Redesigning a nanobody against ferrous iron transport protein A

The target is ferrous iron transport protein A from Gammaproteobacteria: MIKAVFSLLPNILAKLSSSKNQTTIQNRQVKKLYNAELSRMYTIENVASNDPKMNDFLFTLGCFKGQQVTLISHLSGNYVIAVKDARYSIDADLAKAIILV

The starting binder is a nanobody, numbered sequentially along its chain: QVQLVESGGGSVQAGGSLRLSCAASGTTLSDYVLGWFRQAPGKEREGVAALFASRGRTYYADSVKGRFTVSLDNAKNTVYLQMNSLKPEDTALYYCAAREVPEGGVSGYGDKIYWGQGTQVTVSA

The site includes a helical stretch of the target, with acidic D56 beside F57, F59, T60 and L61, and a loop bearing K84 and D85. The nanobody meets it with its CDR loops and framework. All structures and outcomes here are computed, and none is measured. Each design is compared with the working design, the best so far. Changes are always in the binder, and target residues are labelled as such.

With V106->Y/G108->N/I113->T, predicted binding comes out about equal to that of the starting nanobody, which remains the working design. In CDR3, position 106 loses its backbone hydrogen bond to target S89, N108 stays peripheral, and the smaller T113 leaves target D56 and F57. New packing by Y59 and Y109 may compensate.

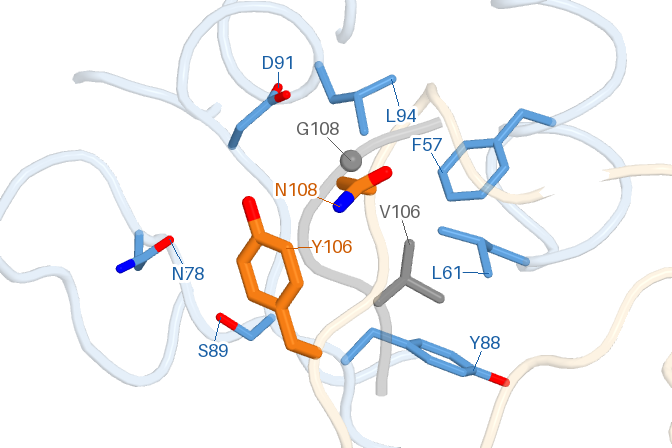
V106->Y/G108->N near target F57, S89 and D91, with old side chains gray, new ones orange and target residues blue. Throughout, dashed lines are the polar contacts of just the one model drawn; the text follows the consensus of the predictions, so the two can differ.

The set Y59->D/G104->A/V106->L is predicted to outperform the working design and replaces it. In CDR2, Y59 lay against target G62, F64 and K84. Aspartate keeps the F64 contact and adds a salt bridge to K84, a plausible source of the gain, though the changes are not separated. A104 makes no lasting contact, and L106 only grazes target S89.

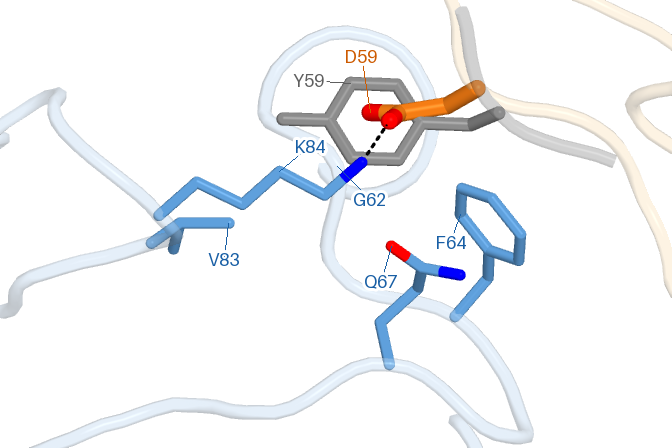
Y59->D beside target F64 and K84.

The model suggests that A50->I/Y109->W enhances recognition of the target, and both changes are kept. A50 scarcely reached target F59, whereas isoleucine rests on F59 and T60. W109 gives up tyrosine's hydrogen bond to target D51 but still covers K53, M54, F57 and L94, a largely nonpolar patch suited to a broad ring. Binder R55 and R57 also gain salt bridges to target D85.

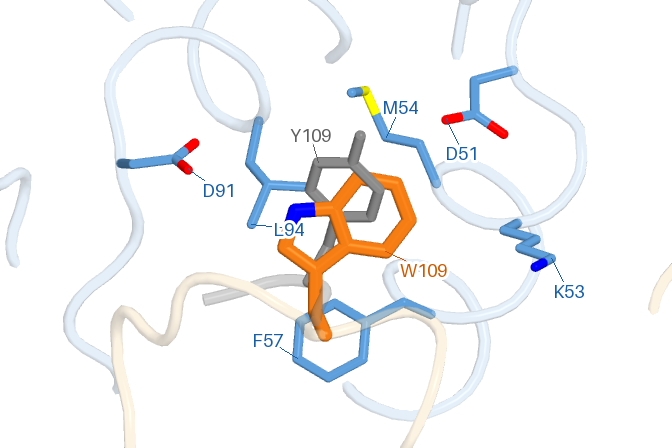
Y109->W among target K53, M54, F57 and L94.

In the R57->Y/I113->M variant, the modelled interaction is weakened, so the working design stands. Tyrosine still lies against target K84 but cannot form arginine's salt bridge to D85, and binder R55 loses its bridge too. M113 adds a contact with target T60, apparently without making up the difference.

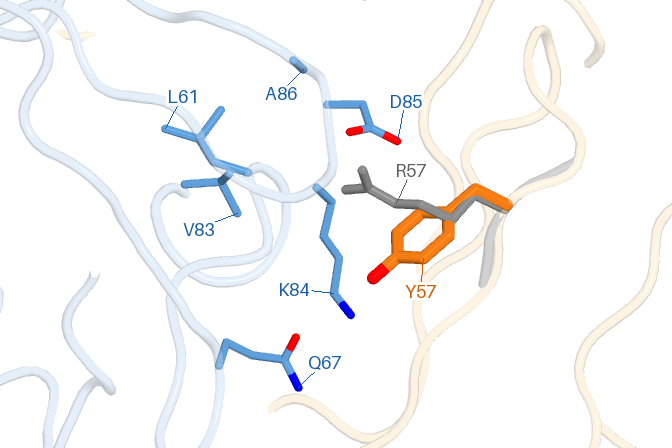
R57->Y beside target K84 and D85.

The R57->N/A104->T variant is expected to bind about as well as the working design and is not adopted. N57 only brushes target K84, and T104 loses the contact alanine had acquired with target Y88. Both bridges to target D85 vanish again, so their loss alone probably does not explain the previous result. Removing arginine's like charge from beside K84 may offset the cost.

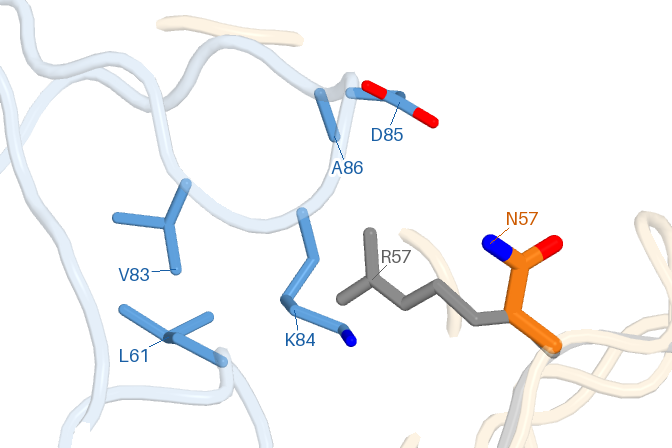
R57->N beside target K84 and D85.

With R55->Y/G105->M, computed binding comes out far weaker than for the working design. R55 in CDR2 paired with target D85, and G105 lay close to target S89 and I90. Lost charge or added bulk could be responsible, but the variant cannot be placed reliably enough to tell.

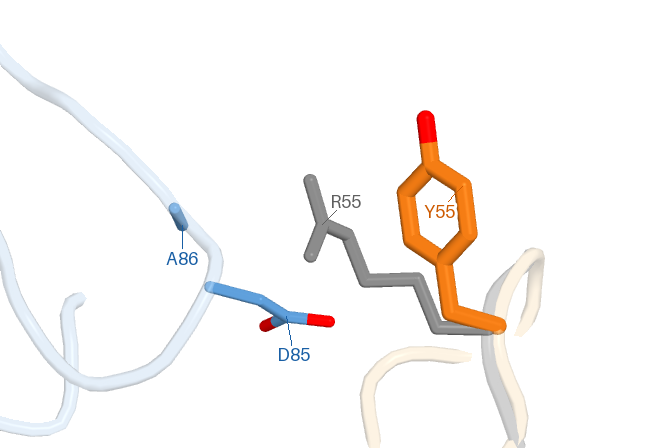
R55->Y near target D85 and A86, with the variant laid onto the earlier design's pose.

The pair D59->R/R99->M is predicted to fall far below the working design. Again no trustworthy binding geometry emerges, so only the old contacts offer clues. Arginine puts a positive charge where D59 paired with target K84. Methionine cannot reproduce the hydrogen bonds from R99, in CDR3, to the side chain and backbone of target T60.

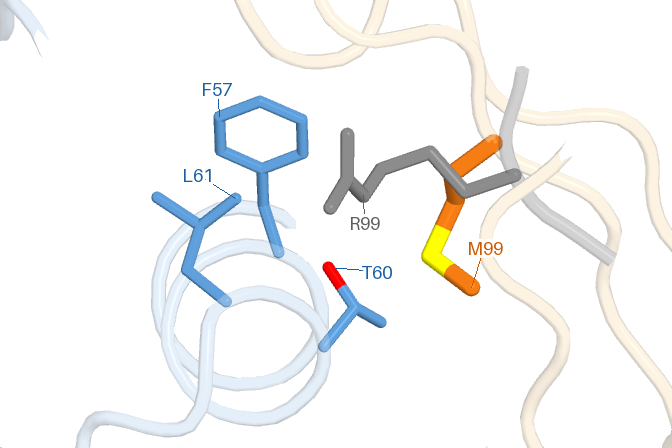
R99->M near target F57, T60 and L61.

The model suggests that F52->Y/R99->A greatly hinders recognition. In CDR2, Y52 trades phenylalanine's packing against target L61 for a hydrogen bond to the backbone of G62. A99 still touches target T60 but loses both hydrogen bonds and the contact with F57. Either change could be costly.

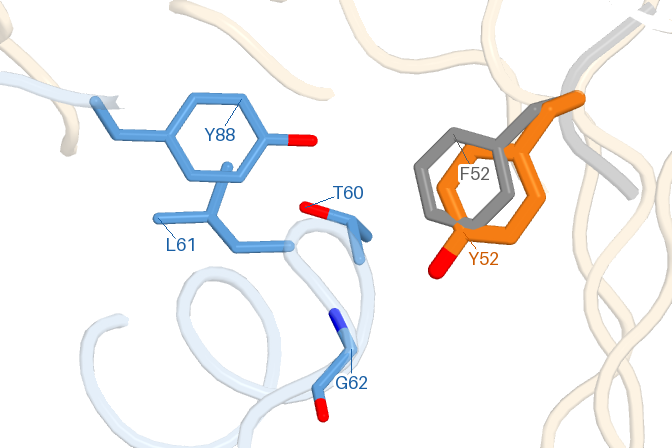
F52->Y near target L61 and G62.

In the L34->V/P102->G variant, the predicted interaction is strengthened, and this becomes the working design. Neither position, one in CDR1 and one in CDR3, makes a lasting target contact before or after, so the contacts do not explain the gain. Glycine may let its loop settle more easily.

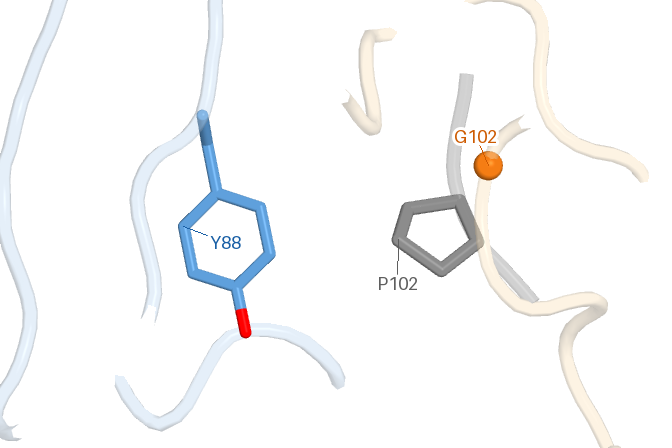
P102->G with target Y88.

The R55->V/R99->K/W109->M variant is expected to bind far less tightly than the working design. V55 loses arginine's hold on target D85 and A86, while M109 touches the same residues as tryptophan. K99 keeps the positive charge and the packing on target F57 and T60, but not the hydrogen bonds. Charge alone may therefore be insufficient at 99.

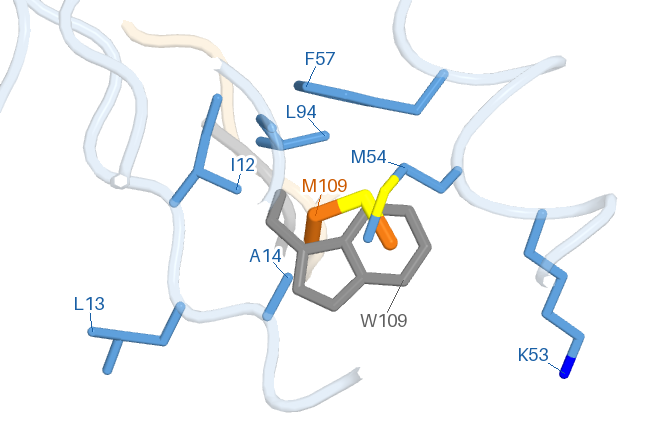
W109->M near target K53, M54, F57 and L94, with the old binder laid onto the new pose.

With R55->K/R99->I, modelled binding comes out far weaker than for the working design. Lysine hardly reaches target D85, and binder R57 also loses its bridge there. I99 lies against target F57 and T60 without hydrogen bonding. Every replacement of R99 so far fits a need for its guanidinium group, although each comes with other changes.

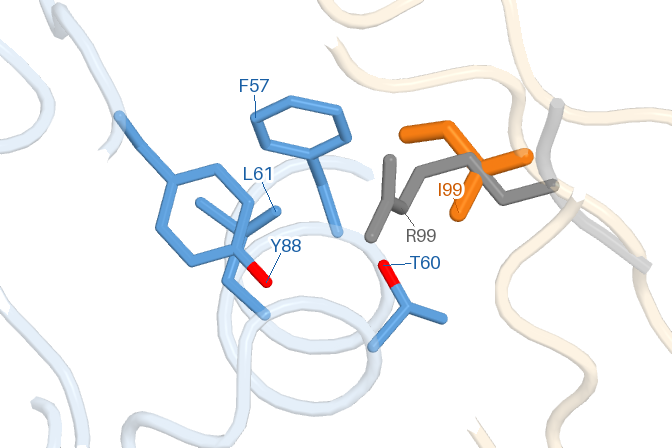
R99->I beside target F57 and T60.

The pair V33->L/F52->H is predicted to perform far worse than the working design. L33 in CDR1 skims target T60 just as valine did, but the more polar H52 leaves target L61. Binder R99 also loses its packing and backbone hydrogen bond at T60, which suggests that these neighboring contacts depend on one another.

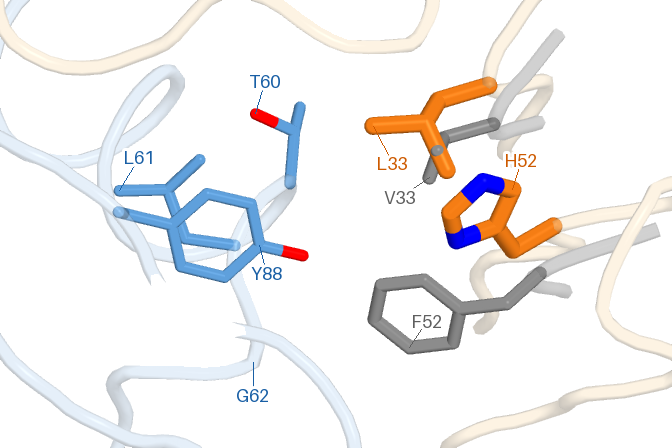
V33->L/F52->H near target T60 and L61.

The model suggests that D59->E/S107->G severely impairs recognition. The binder shifts on the target, and E59 pairs with target K53, close to the like charge of D56, instead of with K84. Position 107 has no lasting contact either way. The longer acid may fit poorly at K84, though a more flexible CDR3 could also contribute.

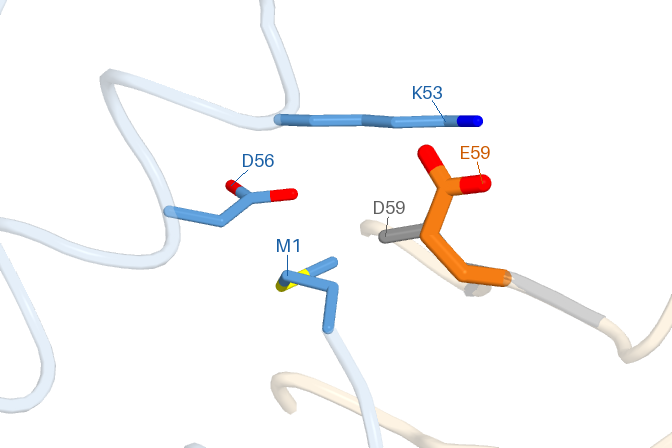
D59->E near target K53 and D56, with the old binder laid onto the new pose.

In the R55->I/D59->G variant, the computed interaction is weakened, and the working design is retained. I55 gives up target D85 and A86, while G59 loses the salt bridge to target K84 and most of its contact with F64. A new hydrogen bond from the backbone of binder T58 to K84 seems too little compensation.

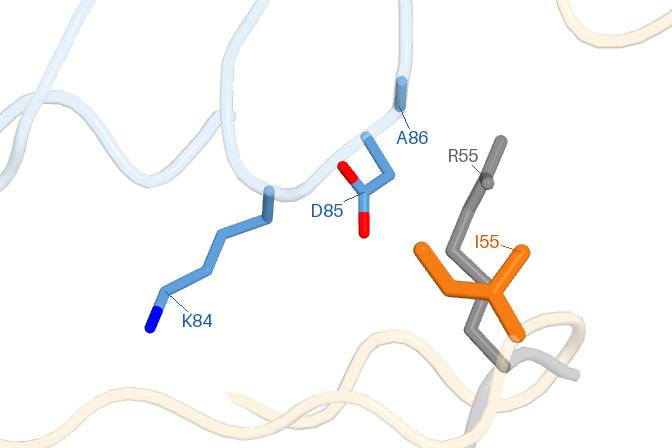
R55->I near target K84, D85 and A86.

The F52->M/R57->Y variant is predicted to bind less tightly than the working design. Methionine leaves target L61 and only grazes Y88, so being nonpolar appears insufficient at 52. Y57 again rests on target K84, and both salt bridges to D85 disappear.

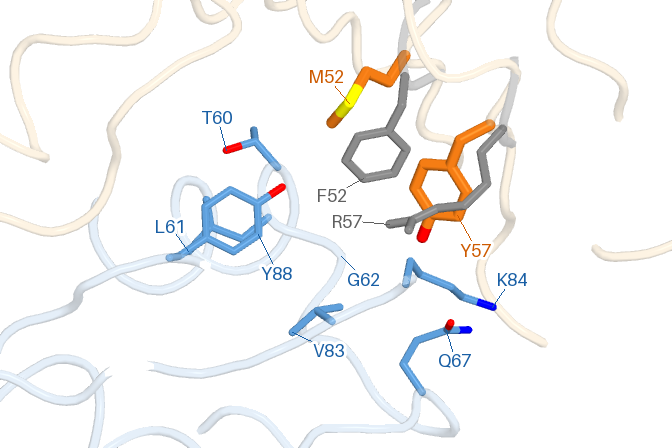
F52->M/R57->Y near target L61, K84 and Y88.

With I50->V/I113->L, predicted binding comes out stronger than for the working design, and both changes are kept. V50 stays on target F59 but withdraws from T60, which binder F52 now touches. L113 keeps target D56 and exchanges F57 for T60. The gain may reflect a better fit of nonpolar side chains around the helix.

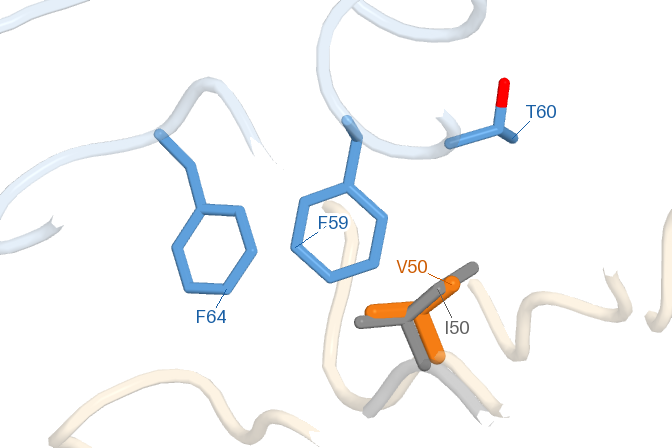
I50->V beside target F59 and T60.

This last design is the best overall, with a confidently modelled interface and a far better predicted standing than the start. It carries L34->V/A50->V/Y59->D/P102->G/G104->A/V106->L/Y109->W/I113->L, and its sequence is: QVQLVESGGGSVQAGGSLRLSCAASGTTLSDYVVGWFRQAPGKEREGVAVLFASRGRTDYADSVKGRFTVSLDNAKNTVYLQMNSLKPEDTALYYCAAREVGEAGLSGWGDKLYWGQGTQVTVSA

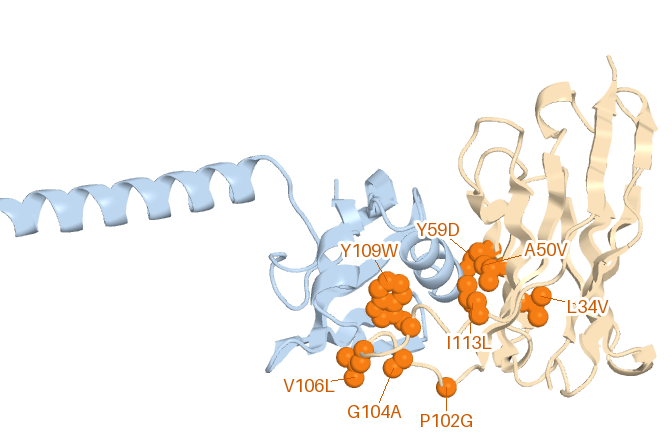
The final complex, with the target pale blue, the binder pale orange and side chains that differ from the start as orange spheres.

The predictions favor a binder that surrounds target F57, F59, T60 and L61 with nonpolar contacts while satisfying nearby polar groups. That means arginine at 99 to hydrogen bond with target T60, phenylalanine at 52 against L61, modest aliphatic side chains at 50 and 113, and tryptophan at 109 over target M54, F57 and L94. In the final model, the backbone of binder G105 also hydrogen bonds to target S89 and D91. Framework F37, R45 and W115 meet target D56, though they are never varied.

At the target's K84 and D85 loop, the predictions favor aspartate at binder position 59 and arginine at 55, even though R55 finally touches only target A86. R57 pairs with D85, but asparagine appears tolerable there. They disfavor replacing R99, F52 or R55, placing tyrosine at 57, and exchanging D59 for arginine, glycine or even glutamate. Because every design combines changes, these preferences remain inferences, firmest where several replacements point the same way.